User: The target is a HIT family protein from Candidatus Parcubacteria bacterium.

Target sequence: MNQNDNNKETHDQDNIEANCLFCKVLRSETPSTKVYEDDETLAFLNIFPHTRGHMLIIPKNHHENIYSTPVETWCRMNITAQKITIAMKNALSADGVNLLMNNESSAGQVIFHTHIHIIPRYNDFTEEKYTYAENETDELAKELKEVL

Starting nanobody, numbered sequentially like the target: QVQLQESGGGLVQAGGSLRLSCAASGRTFSIFIMGWFRQAPGKEREFVATITLFEGRTYYTDSVKGRFTISRDNAKNTVYLQMNSLKPDDTAVYYCAAARDLDGRYYRLDEYDYWGQGTQVTVSS

Folding the sequences together gives this model.
Amino acid sequence: MNQNDNNKETHDQDNIEANCLFCKVLRSETPSTKVYEDDETLAFLNIFPHTRGHMLIIPKNHHENIYSTPVETWCRMNITAQKITIAMKNALSADGVNLLMNNESSAGQVIFHTHIHIIPRYNDFTEEKYTYAENETDELAKELKEVL
Amino acid sequence: QVQLQESGGGLVQAGGSLRLSCAASGRTFSIFIMGWFRQAPGKEREFVATITLFEGRTYYTDSVKGRFTISRDNAKNTVYLQMNSLKPDDTAVYYCAAARDLDGRYYRLDEYDYWGQGTQVTVSS
Repeated sequence: MNQNDNNKETHDQDNIEANCLFCKVLRSETPSTKVYEDDETLAFLNIFPHTRGHMLIIPKNHHENIYSTPVETWCRMNITAQKITIAMKNALSADGVNLLMNNESSAGQVIFHTHIHIIPRYNDFTEEKYTYAENETDELAKELKEVL
Repeated sequence: QVQLQESGGGLVQAGGSLRLSCAASGRTFSIFIMGWFRQAPGKEREFVATITLFEGRTYYTDSVKGRFTISRDNAKNTVYLQMNSLKPDDTAVYYCAAARDLDGRYYRLDEYDYWGQGTQVTVSS
């Protein structure tokens, strides 16, 4: 084994987690509206949503994307994703829900901490990205938590 | 709600260098990706380089790799494009662009929400 590669990976991991936006969310170093949390996963509102209720699900342990995510962690994330998807139907009356994951920059990954997008869709066919009003995210989180 | 202003374009001899700047103002904390695109006369606008705000990852189109360097100064909300070893084929209007989405395919024009007015770069033989 290459000793330098092991040292590089360790230092790179520490630096990656220190600079990772989602790791900062998990450490409460960046404001977030958390909707669901268990021992291994967190679901929170995307601050720049496509639609009202657009959420992100992340593992609490840092993994870059699907290629490095342990199978058990991936399974736990999908259990959470199903719960969130059902909540979108029940609390937000979503007409449909996208579940999507972008892996690597060519597929649109920008934050290199594994995450699943849960995007509720509404039959209004709006092209414009949604912008929350002041305090709207707190009320939205209450609505979602009532059915979770 | 975000305004982008490019500067630093001009005329330069082949083999020379220029540094472009793009200053962002307004709701700049909503920007996750900033990039440079260029458009030569009669051609479609094409991707040049991009930088991610949080992790600072950089991406370049193949024709500029090793010659161009994108960087940013977060305190000034400014992105730079250092262009070295310029070639006549680099002649174009260069546009700064920014996206507010947490994810996005950085090379696609339609992923970017805000655009600057462009700055002309002319590389003479």

Reply: All structures and outcomes here are model predictions, untested by experiment.

User: How do the binder replacements R105→L, Y106→I, Y107→D and L109→P rate for binding?

Reply: Harmful, the predictions suggest, so the starting design remains the incumbent. In CDR3, L105 still packs against target A107, but I106 loses the tyrosine's contact with target S105, and D107 gives up both packing and a backbone hydrogen bond at target S106. Position 109 makes no steady contact either way. Losing the tyrosines may be the cost, though neither is changed alone.

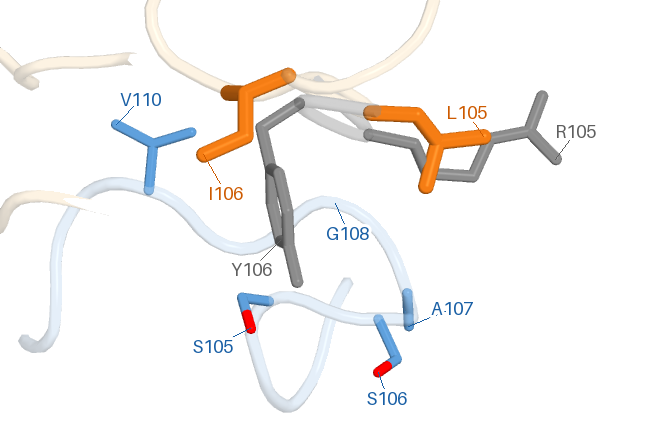
R105→L and Y106→I near target S105, A107 and V110, with old side chains gray, new ones orange and target residues blue. The close-ups each come from a single predicted structure, whose polar contacts are dashed; the discussion ignores those that don't recur across predictions.

User: Would I33→V, R100→F and D103→M compromise the binder's hold?

Reply: Yes, severely in the prediction, and the variant has no reliable pose. In the incumbent, I33 rests on target V110 and R100 on target F48, while D103 hydrogen-bonds to target N102, H115, H117 and the V110 backbone. Methionine cannot reproduce that polar network, making it the leading suspect.

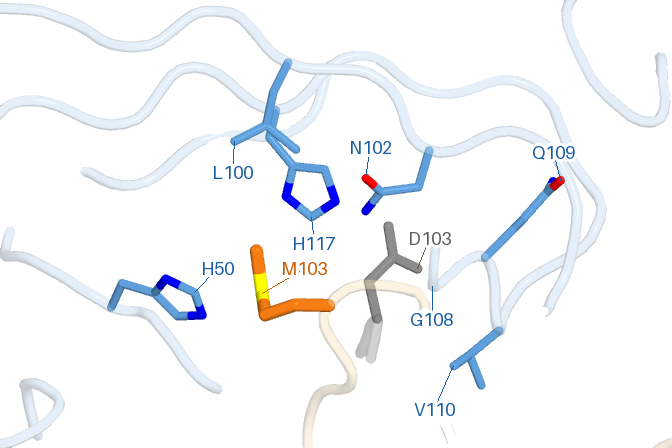
D103→M, laid onto the earlier design's pose, near target N102, G108 and H117.

User: Would L102→I with G104→I hurt the grip?

Reply: No, the pair is predicted to improve it and becomes the incumbent. Binder L102 only grazes the target, whereas I102 packs against its N46, F48, L56 and H117. I104 keeps the glycine's backbone hydrogen bond to target G108. A snugger nonpolar fit or a stiffer CDR3 could explain the gain.

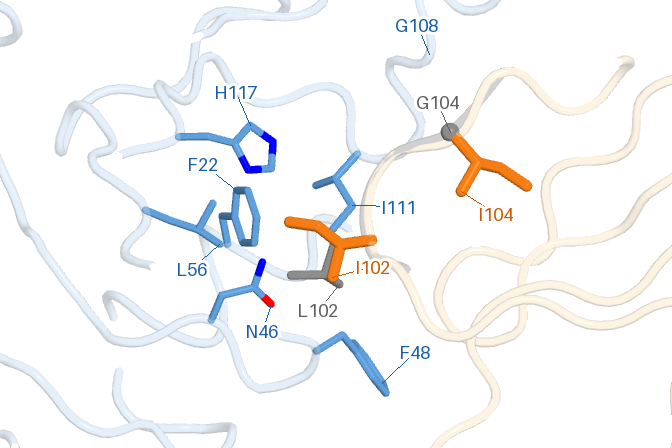
L102→I and G104→I among target F48, L56, G108 and H117.

User: Which binds more strongly, the incumbent or a variant with R100→Q and R105→N?

Reply: The incumbent is predicted to. Q100 keeps the backbone hydrogen bond with target K129 and adds packing on target F48. N105 trades packing on target A107 for a hydrogen bond to the neighboring G108 backbone, and binder Y107 stops packing on target S106. The new contacts may not repay the lost packing along this loop.

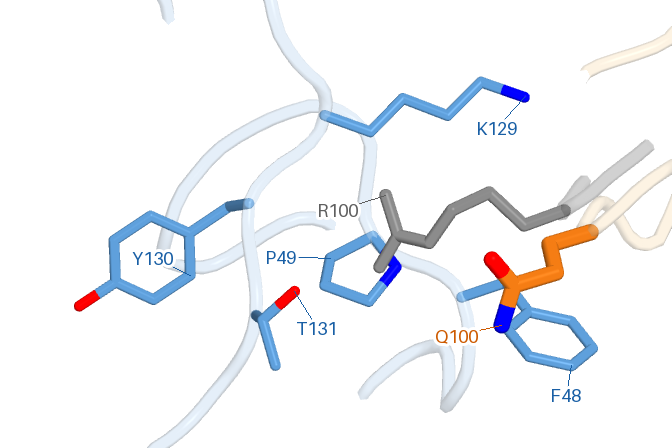
R100→Q beside target F48 and K129.

User: What affinity change is expected from F54→Y, R105→L, Y107→D and L109→P?

Reply: A predicted increase, and all are carried forward. In CDR2, Y54 stays on target L21. L105 covers target G108 as well as A107, a surface suited to nonpolar side chains, and binder D103 adds packing on target N102 and H115. This comes despite D107 leaving target S106, and binder R100 and I102 losing contact with target K129 and N46, respectively.

The CDR3 replacements also appear in the first round, which casts suspicion on Y106→I there, although the backgrounds and position 54 differ too.

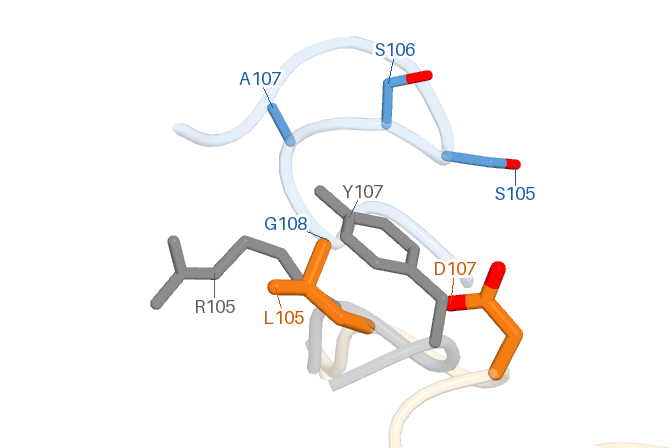
R105→L and Y107→D along target S105 to G108.

User: How would you rate I104→L with D107→Y?

Reply: Harmful to predicted binding. L104 keeps the backbone bond to target G108, but the restored tyrosine merely brushes target S106, and binder L105 loses its packing on G108. Isoleucine's branching near the backbone may shape the loop better, though this pair cannot establish that.

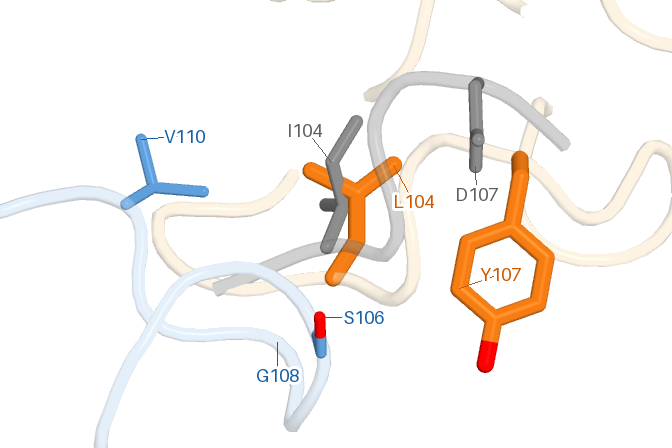
I104→L and D107→Y near target S106, G108 and V110.

User: Are F32→W, R100→I, D103→G and L105→N likely to loosen the hold?

Reply: Yes, the predicted loss is large, with no dependable pose to inspect. The incumbent's F32 lies against target L21 and F48, its L105 covers target A107 and G108, and its R100 makes only glancing contacts. Glycine removes the D103 side chain that bonds to target N102, H115 and H117. As in the second round, losing this aspartate alongside other residues coincides with losing the pose.

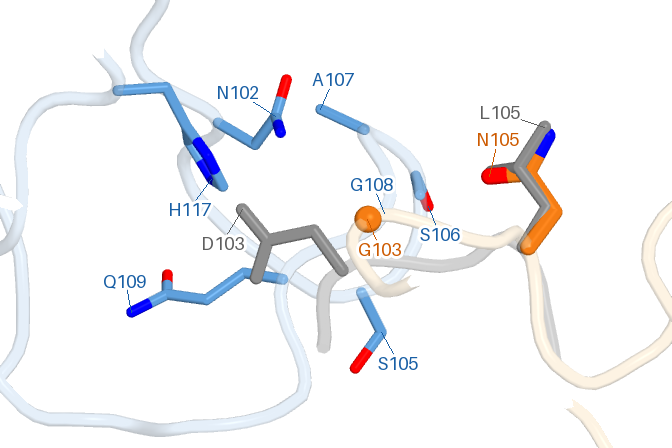
D103→G and L105→N, laid onto the earlier design's pose, near target N102, A107 and H117.

User: Would the grip suffer with F29→S and I102→L?

Reply: No, predicted binding holds about steady, and the incumbent stays. F29 in CDR1 only skims target F48, so serine forfeits little. L102 keeps target L56 and exchanges I111 and H117 for F22, while binder L105 slips off target G108. This pocket now seems to accept either isomer, so the third round's gain may owe something to G104→I.

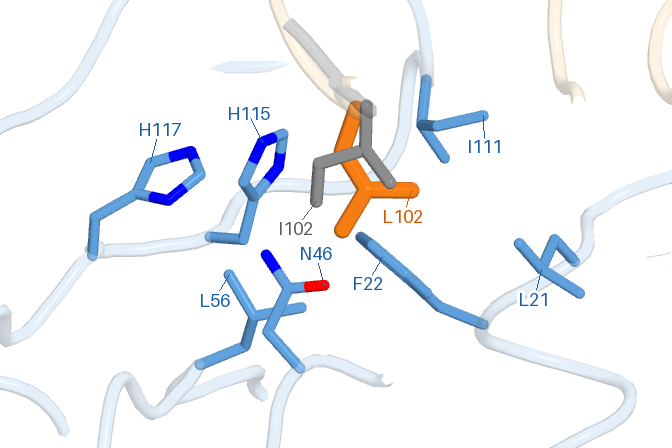
I102→L among target F22, L56, I111 and H117.

User: How does a variant with Y54→E, R100→N, I104→V and L105→M rank against the incumbent?

Reply: The incumbent is modelled as stronger. E54 keeps packing on target L21 and bonds to its backbone, N100 packs on target F48 and bonds to K129, and V104 reaches target V110. M105 shifts from target G108 toward S106, and binder D103 loses packing on target H115. With further hydrogen bonds gained elsewhere, the contacts do not readily explain the decline. Placing a charge against nonpolar L21 is one possible cost.

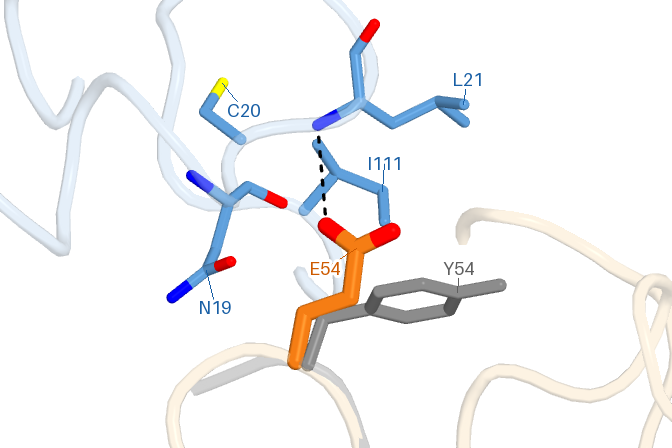
Y54→E beside target N19 and L21, with the old binder laid onto the new pose.

User: What should F29→Y, T52→V, R57→Y and Y59→P do to affinity?

Reply: Nothing to speak of is predicted, so none is kept. V52 sits on target V110 as threonine does, and Y57 adds V110 to arginine's contact with target F112. Y29 stays peripheral, P59 gives up only faint contacts, and binder R100 gains a hydrogen bond to target T131. These positions seem tolerant, unless gains and losses cancel.

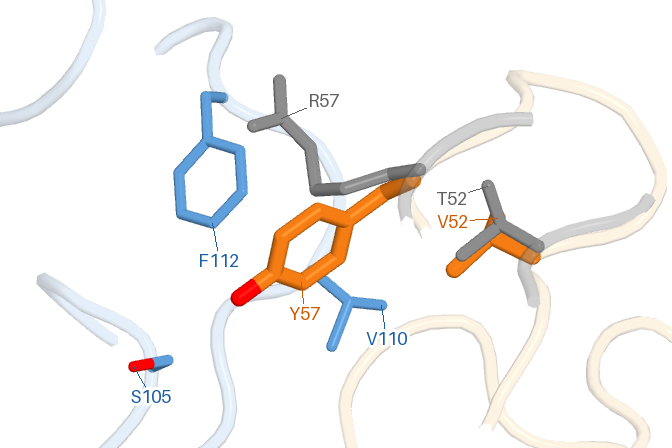
R57→Y and T52→V near target V110 and F112.

User: How do F32→I, I33→M and L53→I rate?

Reply: Beneficial, according to the predictions, giving a new incumbent. In CDR1, flexible M33 reaches target V110, where I33 by now has no steady contact. I32 gives up phenylalanine's packing on target L21 and F48, making only light contacts, and position 53 has no steady contact before or after. Binder D103 and L105 lose packing on target H115 and G108, respectively. Better coverage of V110 is a plausible benefit, but no replacement is isolated.

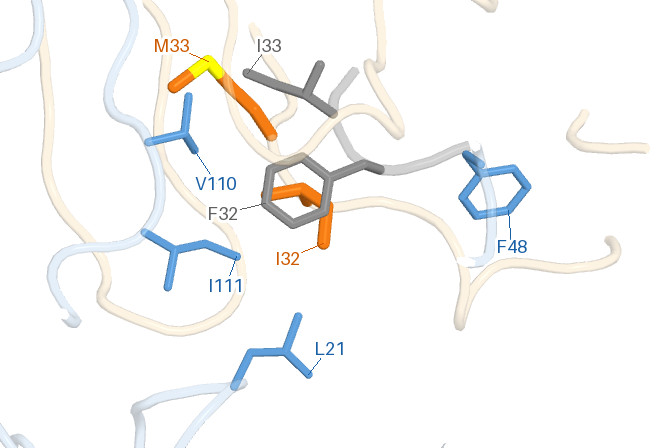
F32→I and I33→M near target L21, F48 and V110.

User: Would I32→F, I104→N and L105→R weaken the hold?

Reply: Yes, the predicted drop is large. Yet F32 regains target L21 and F48, N104 keeps the backbone bond to target G108, and R105 retains target A107 while packing on S106 and bonding to its backbone. Binder D103 gains contacts too, so the contacts leave the loss unexplained. Polar side chains at 104 and 105 may be costly to shield from water.

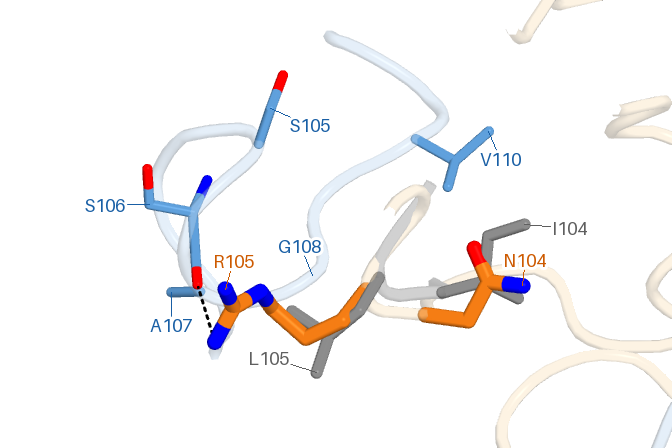
L105→R and I104→N along target S106, A107 and G108.

User: Would R100→N with I102→L hurt the grip?

Reply: No, binding is expected to stay about the same, and the incumbent stands. N100 keeps target F48 and removes a positive charge near target K129. L102 keeps target F22 and L56 but loses I111, H117 and a backbone bond to V110. Reduced repulsion could offset the looser fit, or both effects could be small.

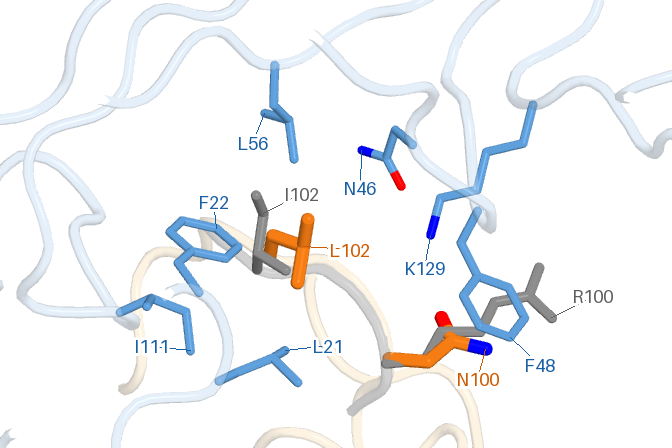
I102→L and R100→N near target F22, F48, L56 and K129.

User: Which is stronger, the incumbent or a variant with E55→Y, Y59→H, I104→V and D113→G?

Reply: The incumbent, by a wide predicted margin. Y55 preserves the packing and backbone bond at target F112 and adds C20 and I111. H59 gains a hydrogen bond to target S105, and V104 adds packing on target V110. However, G113 abolishes a salt bridge with target K129, and binder Y54 loses target K24. The missing bridge is a plausible cause, though V104 also appears in an earlier weaker variant.

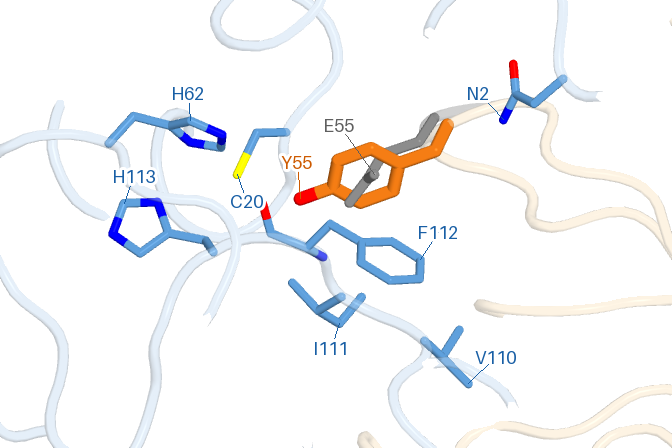
E55→Y beside target C20, I111 and F112.

User: What is the expected affinity change for I32→V with Y54→F?

Reply: A decrease is predicted, so the incumbent stays. V32 packs on target V110, which I32 only grazes. F54 keeps target L21 but loses K24, suggesting that tyrosine's hydroxyl extends its reach usefully. The salt bridge between binder D113 and target K129 also disappears, which may contribute.

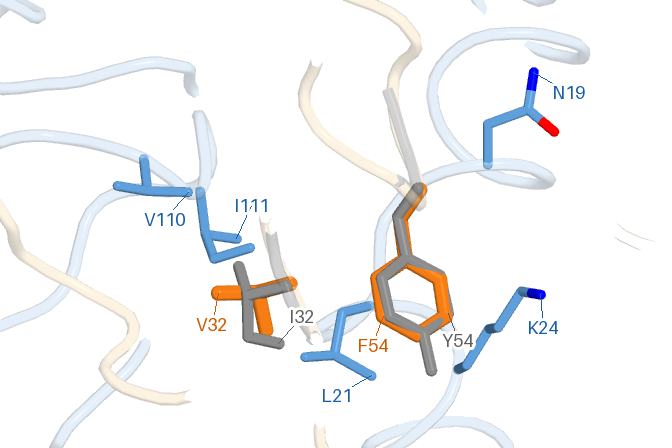
Y54→F and I32→V near target L21, K24 and V110.

User: Which design is best overall, and what does this target want from a binder?

Reply: The design from the eleventh round, which is predicted to bind far better than the start, with a confidently modelled interface. It carries F32→I, I33→M, L53→I, F54→Y, L102→I, G104→I, R105→L, Y107→D and L109→P.

Final sequence: QVQLQESGGGLVQAGGSLRLSCAASGRTFSIIMMGWFRQAPGKEREFVATITIYEGRTYYTDSVKGRFTISRDNAKNTVYLQMNSLKPDDTAVYYCAAARDIDILYDRPDEYDYWGQGTQVTVSS

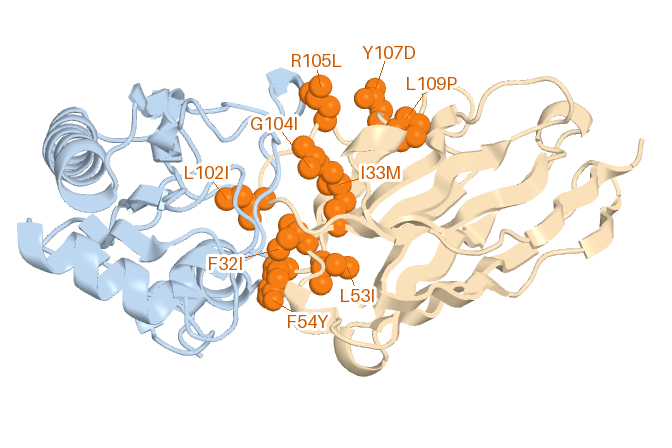
The whole final complex, with the target pale blue, the binder pale orange and side chains that differ from the start as orange spheres.

Reply: With the caution that every round mixes replacements, the predictions favor a CDR3 with aspartate at 103, bonding to target N102, H115 and H117. Beside it, they favor isoleucine or leucine at 102 against target F22 and L56, isoleucine at 104 with its backbone bonded to target G108, leucine at 105 on target A107, and tyrosine at 106 on target S105. Binder D101 and D113 supply negative charge for target K129.

Outside CDR3, the favored arrangement puts binder M33 on target V110, alongside the binder's own I32, with binder Y54 across target L21 and K24 and binder E55 at the target F112 backbone. Binder positions 29, 52, 57 and 59 look more forgiving.

The predictions argue against removing the binder's aspartates at 103 or 113, making 104 or 105 polar, or swapping out Y54. Added hydrogen bonds alone are a poor guide, since several variants gain them and still fall in predicted binding.